# Side-chain replacements in a nanobody against a Pseudoalteromonas antitoxin

The target is an MbcA/ParS/Xre antitoxin family protein from Pseudoalteromonas.

Target sequence: MDKVRQEDLQRTAQVALKTFFNIMKAWQIEPYKQKTLLGARGAHIYEQWQQGCAGSLSEDVLIRISYVIGIYRGLGLIFNDRLQADSWINKPNEHFDGLSALEYILDDVDEGLKNVRTLIDII

Starting nanobody, numbered sequentially along the chain: EVQLVESGGGLVQAGGSLRLFCAASGFTISRHHMAWLRQAPGKRREWVALIPSSGSPHYADSVKDRFTISRDNAKNTVSLQMNSLKPEDTAIYFCARPESMKSILWGQGTQVTVSS

Folding the sequences together gives this model.
Amino acid sequence: MDKVRQEDLQRTAQVALKTFFNIMKAWQIEPYKQKTLLGARGAHIYEQWQQGCAGSLSEDVLIRISYVIGIYRGLGLIFNDRLQADSWINKPNEHFDGLSALEYILDDVDEGLKNVRTLIDII
Amino acid sequence: EVQLVESGGGLVQAGGSLRLFCAASGFTISRHHMAWLRQAPGKRREWVALIPSSGSPHYADSVKDRFTISRDNAKNTVSLQMNSLKPEDTAIYFCARPESMKSILWGQGTQVTVSS
């Protein structure tokens, strides 16, 4: 892998992770659940990523982050109030049989992210 | 009373087709987003297809190009044409009217069973 491509991958990873963690703060999601959303497996991977110490991210992780960003932005378009937008992911929801969207996502992250993103795009 | 009643489910062999119907009463579907969701045994409910009050239908990736949602405003019905059915499509199918970001009206469902 040439030096330019590796630097681009590192930059992409750093921007994606920074945005993800800003959203985690806005949604008040606890670290264990953040690890599950990312698929951060292995000793200290999550802590390294939280500190910006990522080389590159796998396609799966980048896709998960992109869905999280899309959900965040979509909520901001739907709700006039940023507090309502940021609280929605944690509120019980009839679309998910009384689970919150977050609880629904955590049961099967890739499928859950797609389904929640679709709801937000359609409403 | 507002109701959604699904019909057209049944047993079909893999590769076959079924058409589901949803009759709406107590409201006019023309002004609403309408959707189909499904729930397989032991699995959570997932959305399948949506037809907006205006604009183009949207589909889950797993059914895209095989399923077609449509509405008939004159009959106040929504339908789901299901082609090239797979055993994985076996589920109870629910017609639904999303009402808000957190609430949804849905019916009793109709069983679709796809045998291999």

Every structure and outcome described here is a computed prediction rather than a measurement.

## P98R and S100I

What happens when the binder's CDR3 takes P98R and S100I? Predicted affinity falls. P98 grazes target H95 and I123, while the backbone of S100 hydrogen-bonds to target H95. The candidate cannot be placed reliably, so its new contacts are unknown, and the starting sequence remains the working design.

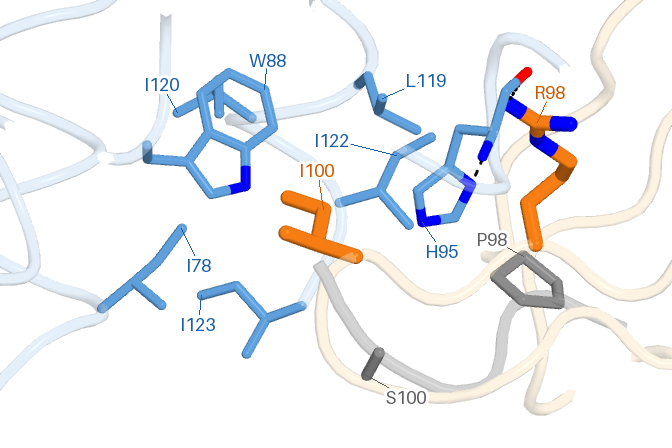
P98R and S100I with target W88, H95, I122 and I123, showing old side chains in gray, new ones in orange and target residues in blue. Dashes in these pictures mark polar contacts in a single prediction; only those that persist from model to model count as bonds in the text.

## L50H and P98A

How do L50H in CDR2 and P98A in CDR3 fare? They lower predicted affinity, and no dependable binding geometry emerges. L50 rests against I122 on a target helix. Histidine is more polar, and alanine gives up proline's backbone restraint, so either could be responsible.

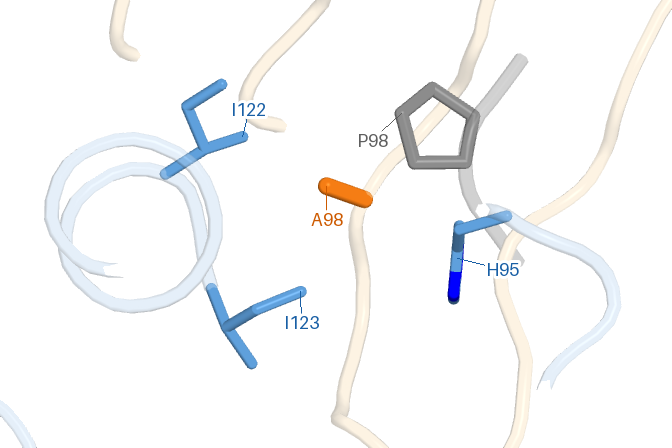
P98A with target H95, I122 and I123.

## S100F and I104L

What about S100F and I104L, both in CDR3? Predicted affinity drops. Binder I104 lies against target E94 and H95, with a backbone hydrogen bond to E94. Leucine merely moves a branch, whereas phenylalanine adds a whole ring at 100. That makes S100F the likelier cause, though the uncertain complex cannot confirm it.

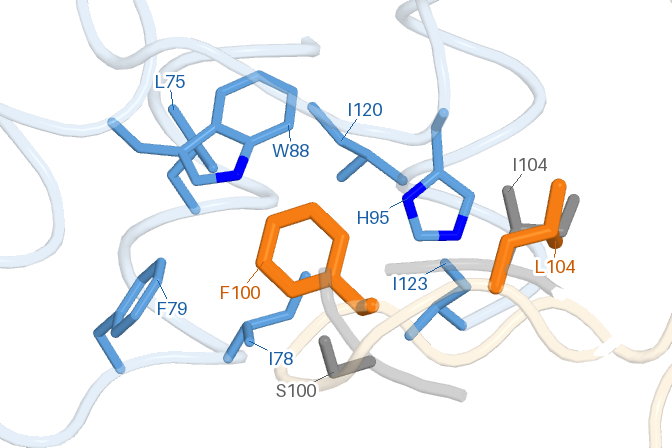
S100F and I104L with target I78, F79, W88 and H95.

## L50D and S103N

Does the binder gain from L50D in CDR2 with S103N in CDR3? Predicted affinity declines, and the placement becomes unreliable. Aspartate offers little nonpolar surface to replace leucine's against target I122. Asparagine could in principle keep the backbone hydrogen bond from S103 to target H95, but whether it does is unknown.

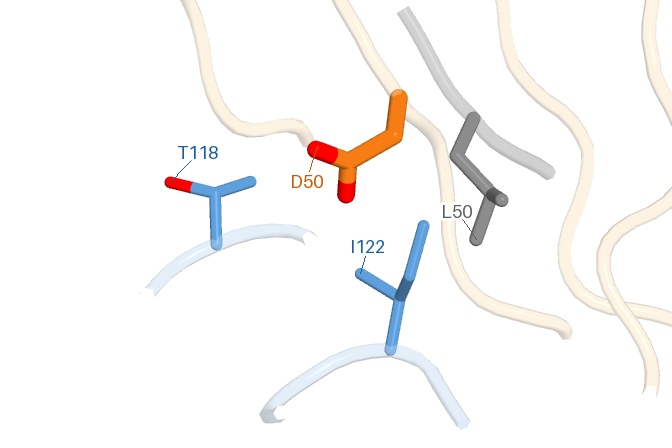
L50D with target T118 and I122.

## H33F and P98Y

What follows from H33F in CDR1 and P98Y in CDR3? The result is a fall in predicted affinity. Binder H33 only brushes target I122, as P98 does H95 and I123. Larger rings might seem a way to fill such gaps, but this pair yields no trustworthy complex.

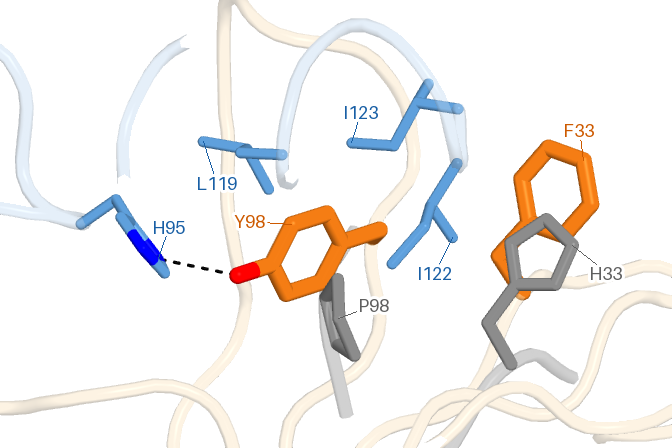
H33F and P98Y with target H95, L119, I122 and I123.

## M101I and S103V

How does CDR3 respond to M101I and S103V? Predicted affinity goes down. M101 nestles among target I78, F79, W88 and I123, and its backbone hydrogen-bonds to W88 and N93. Both replacements branch close to the backbone, and valine removes a hydroxyl beside a polar target loop. With the geometry unresolved, their effects cannot be separated.

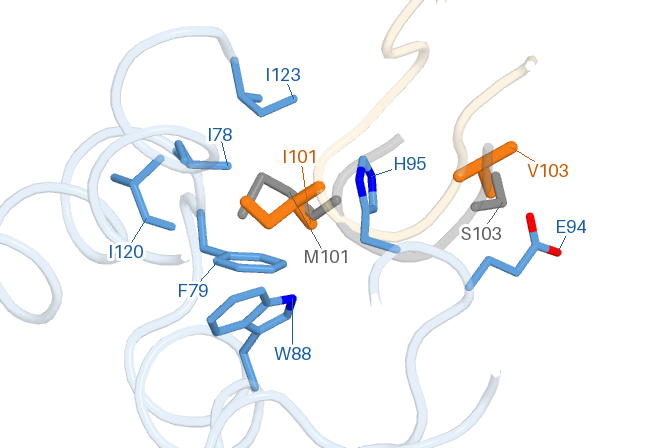
M101I and S103V with target I78, F79, W88, E94 and H95.

## S103R and I104Y

What do S103R and I104Y do in CDR3? Together they reduce predicted affinity. The original residues hold target H95 and E94 through backbone hydrogen bonds. Arginine might be expected to pair with E94, but no credible arrangement supports that, and the added bulk may crowd the loop. The starting sequence is still the working design.

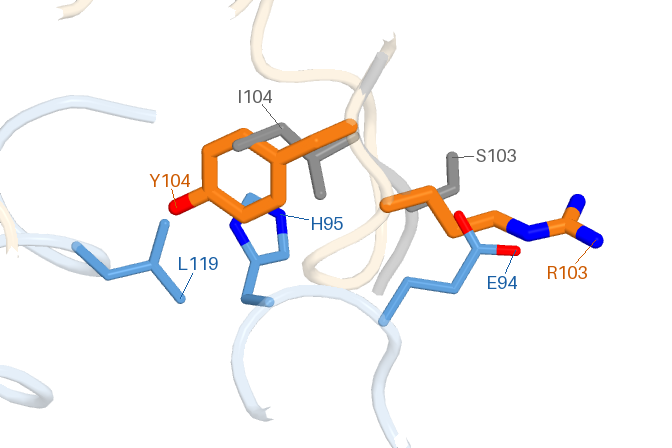
S103R and I104Y laid onto the earlier design's pose, with target E94, H95 and L119.

## K102N and S103T

Where do K102N and S103T in CDR3 lead? Predicted affinity rises, and this candidate becomes the working design. Like the lysine, N102 bonds backbone to backbone with target E94, but it also hydrogen-bonds to W88 and touches N93. T103 keeps the bond to target H95 and now leans on E94.

Elsewhere, binder M101 reaches target I120, while framework R44 gains contact with target L99 and loses its bond to the backbone of target Y104. Short polar side chains plausibly help by adding contacts while preserving CDR3's backbone bonds.

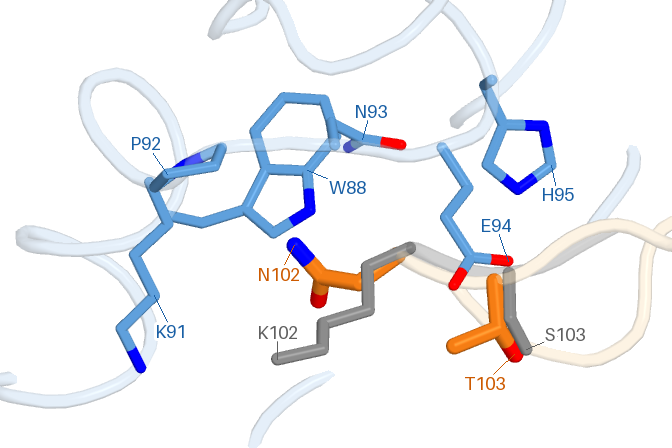
K102N and S103T with target W88, N93, E94 and H95.

## S100D and N102P

What comes of S100D and N102P in CDR3? Predicted affinity falls sharply, with no reliable placement. Proline lacks both the side-chain amide that N102 offers target W88 and a backbone NH, which could disrupt the pairing with E94. Aspartate also brings a charge to the position that bonds to target H95.

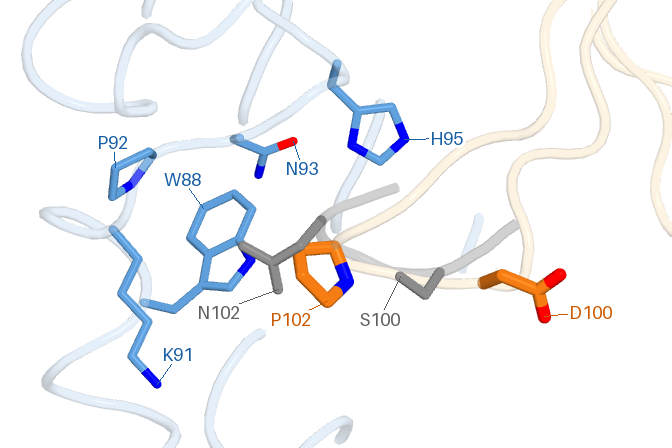
S100D and N102P with target W88, N93 and H95.

## T103Q and I104V

Do T103Q and I104V in CDR3 make a difference? Predicted affinity is essentially unchanged, so the working design stays. Q103 still touches target E94 but loses the backbone bond to H95, and V104 keeps isoleucine's contacts with both. Binder N102 gains a hydrogen bond to the backbone of target P92, perhaps offsetting the loss.

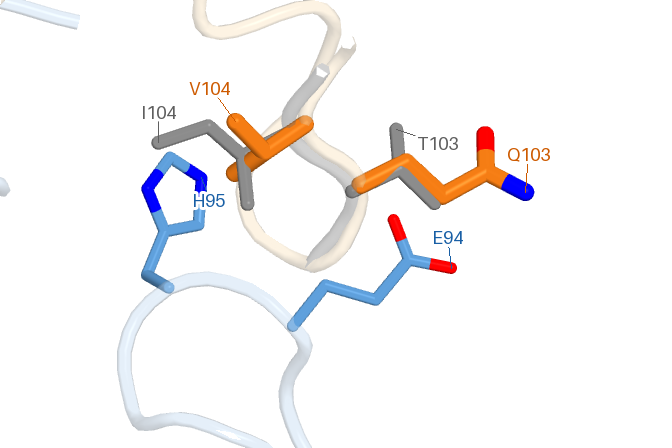
T103Q and I104V with target E94 and H95.

## H58L and S100W

How does the binder take H58L in CDR2 and S100W in CDR3? Predicted affinity drops steeply. H58 sits against target I122, a contact leucine could plausibly make too. Tryptophan is far larger than the serine that bonds to target H95, so crowding is a reasonable guess, but the complex is too uncertain to tell.

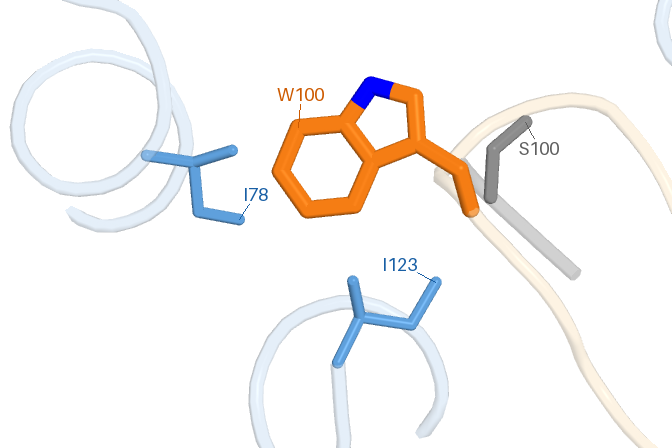
S100W with target I78 and I123.

## S100Q and T103N

And the polar CDR3 pair S100Q and T103N? They bring a large fall in predicted affinity and leave the geometry unsettled. Both original residues bond to target H95 through their backbones, and T103 also touches E94. Nonpolar, charged and neutral polar replacements of S100 have now all accompanied losses, suggesting limited room there, although none comes alone.

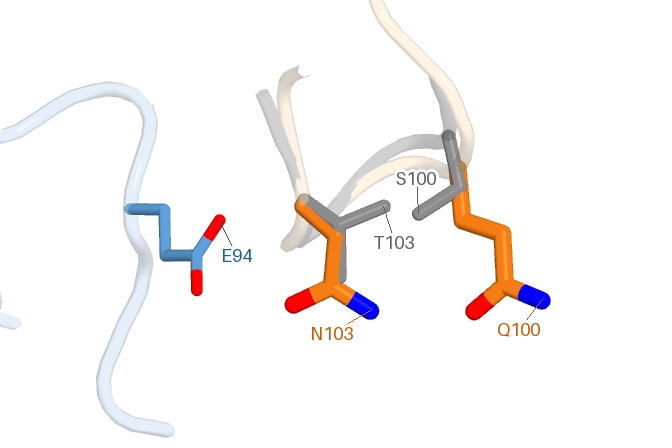
S100Q and T103N with target E94.

## S53I and T103G

What is the effect of S53I in CDR2 with T103G in CDR3? Predicted affinity falls. Neither serine nor isoleucine at 53 makes steady contact with the target. G103 retains the backbone bond to target H95 but gives up touching E94. Binder R44 trades target L99 for its earlier bond to Y104, and binder W47 gains contact with target T118. The missing side chain at 103 and glycine's flexibility are plausible causes.

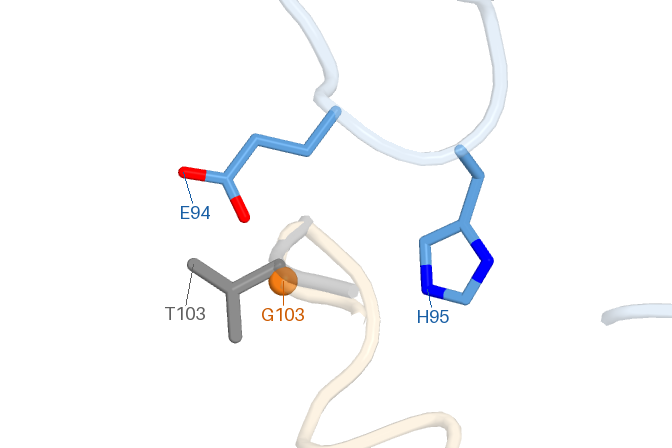
T103G with target E94 and H95.

## P98I and M101I

What happens with P98I and M101I in CDR3? Predicted affinity rises sharply, giving a new working design. I98 keeps proline's contact with target H95 and touches I122 instead of I123. I101 stays against target I78, F79 and W88 and bonds to N93, but loses I120, I123 and the backbone bond to W88. Binder N102 gains a hydrogen bond to target N93.

The contacts alone hardly explain so large a gain; the branched side chains may favor a loop shape that fits well. M101I also appears in an earlier loss, alongside S103V, so its neighbors seem to matter.

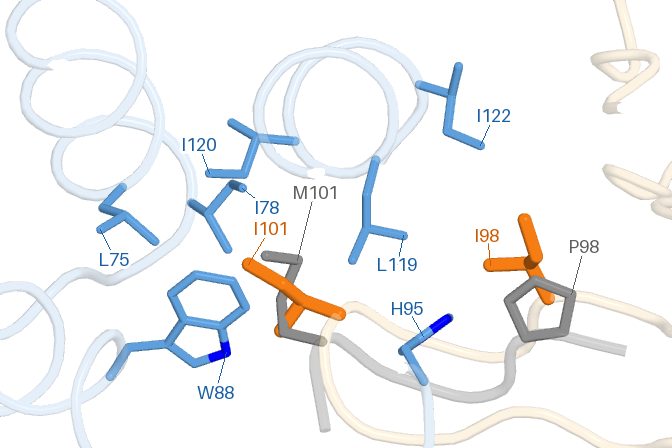
P98I and M101I with target I78, W88, H95 and I122.

## L50K and I104L

How do L50K in CDR2 and I104L in CDR3 perform? Predicted affinity climbs, and both are carried into the working design. K50 still lies against target I122, presumably using its hydrocarbon stem. L104 keeps the backbone bond to target E94 and the contact with H95, but no longer rests on E94.

In the binder's framework, R44 loses its salt bridge with target D107, while R44 and R45 both gain hydrogen bonds to target D97. This shift may contribute, but neither replacement can be credited alone.

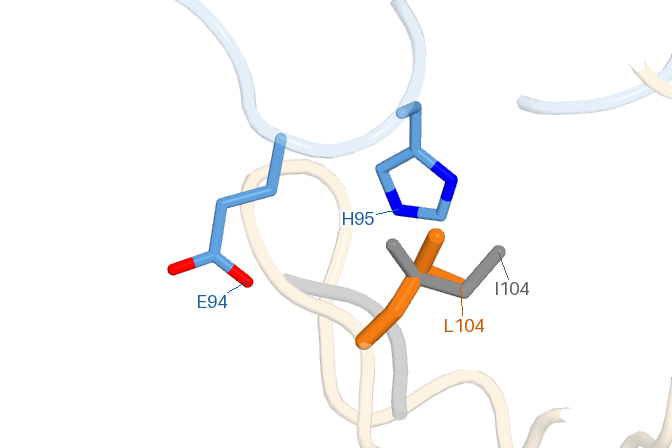
I104L with target E94 and H95.

## K50F and P52M

What do K50F and P52M in CDR2 offer? Predicted affinity declines. Both positions still touch target I122, and F50 adds T118, but binder H58 loses its contact with I122. The new side chains may displace that histidine, or removing proline may loosen the loop.

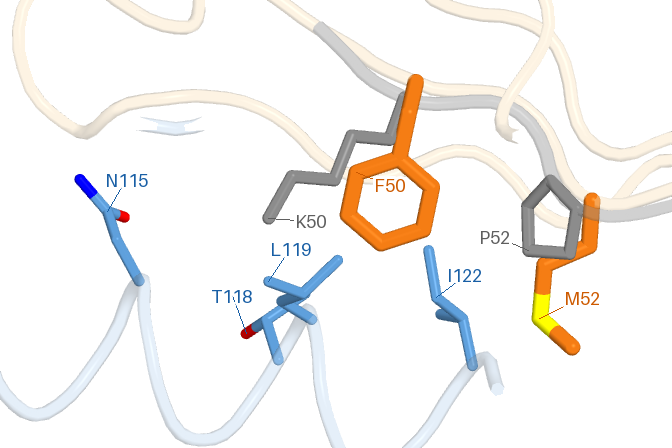
K50F and P52M with target T118 and I122.

## I101L and L104M

Where do I101L and L104M in CDR3 leave the binder? Predicted affinity falls. In the working design, I101 now rests only against target W88, with a backbone bond to N93. L101 keeps both and adds target I78, F79, L119, I120 and I123, while M104 reproduces leucine's contacts with target E94 and H95. The contacts do not explain the loss.

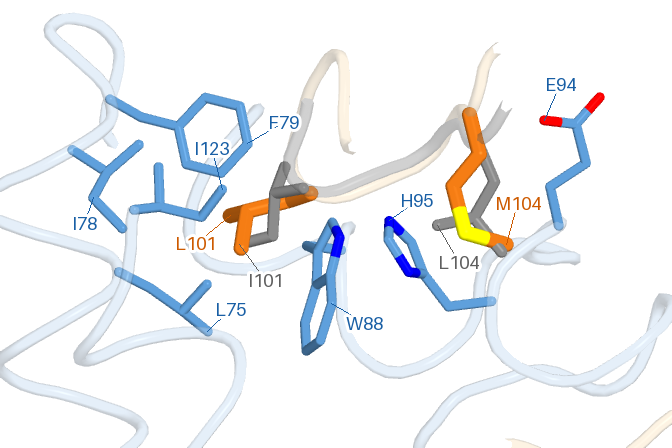
I101L and L104M with target I78, F79, W88, E94 and H95.

## I101L and N102H

What if I101L is paired with N102H in CDR3? Predicted affinity decreases. L101 again spreads across the target's nonpolar patch, and adds a backbone bond to W88. H102 keeps the backbone pairing with target E94 and touches W88, but loses asparagine's hydrogen bonds to W88 and N93. Those lost bonds may matter, although leucine is common to both losing candidates.

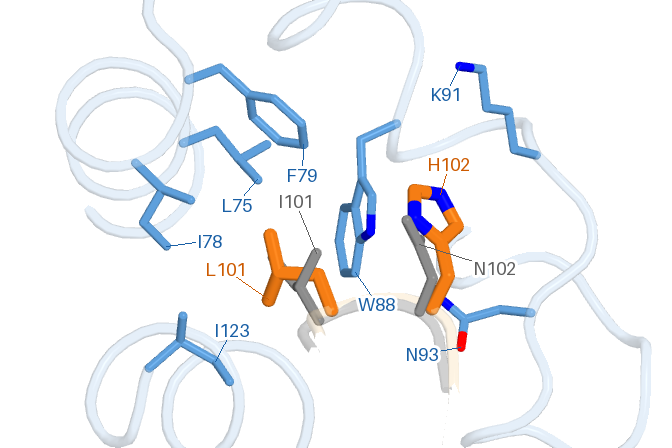
I101L and N102H with target I78, F79, W88 and N93.

## I98Y and N102K

What results from I98Y and N102K in CDR3? Predicted affinity falls a long way, and the binder cannot be placed with any certainty. Tyrosine replaces the compact side chain against target H95, and lysine removes the amide that bonds to target W88 and N93. Either could contribute, and the working design stands.

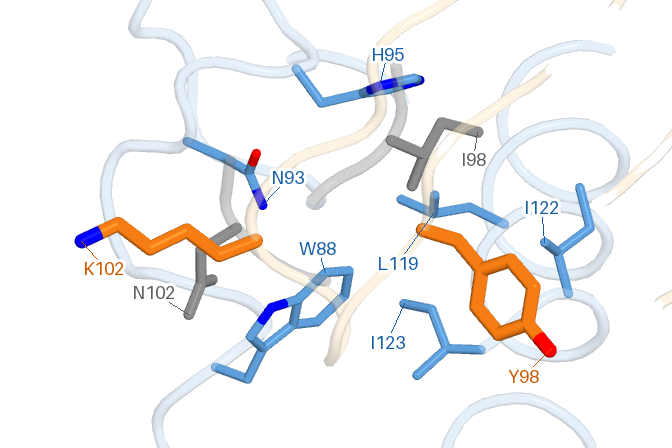
I98Y and N102K with target W88, N93 and H95.

## What this target wants from a binder

The best design overall carries L50K, P98I, M101I, K102N, S103T and I104L. Its predicted affinity is far above the starting nanobody's, and its interface is modelled confidently.

Final sequence: EVQLVESGGGLVQAGGSLRLFCAASGFTISRHHMAWLRQAPGKRREWVAKIPSSGSPHYADSVKDRFTISRDNAKNTVSLQMNSLKPEDTAIYFCARIESINTLLWGQGTQVTVSS

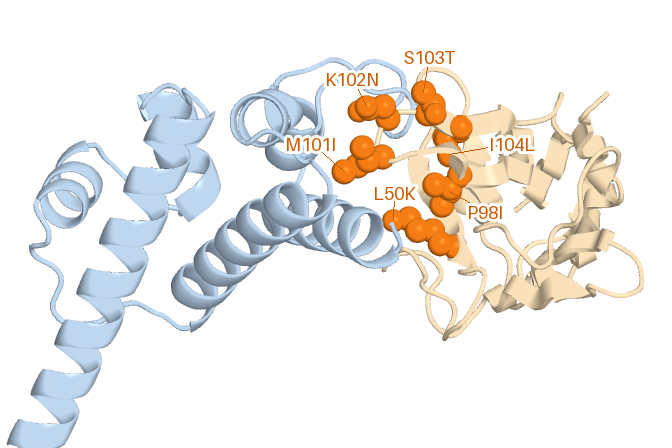
The whole final complex, with the target pale blue, the binder pale orange and the side chains that differ from the start as orange spheres.

The predictions favor a CDR3 whose backbone, from S100 to L104, hydrogen-bonds along the target's N93, E94 and H95 loop. Its preferred side chains are isoleucine at 98 against target H95, a small serine at 100, isoleucine at 101 against target W88, and asparagine at 102 bonding to W88 and N93. Threonine suits 103, with glutamine apparently tolerated, and a branched aliphatic residue suits 104.

Around target I122, the predictions favor keeping binder H33, K50, P52 and H58 together. The framework adds polar contacts, with binder R44 and R45 at target D97. Binder D61 forms a salt bridge with target K114, though it also sits near the like charge of target E111.

The predictions disfavor candidates with anything larger than serine at 100, tyrosine or arginine at 98, leucine at 101, a replacement for N102, or glycine at 103. Because every replacement comes with a partner, these preferences are inferences. Across them, preserving the backbone pairing with compact side chains appears more useful than simply adding nonpolar contacts.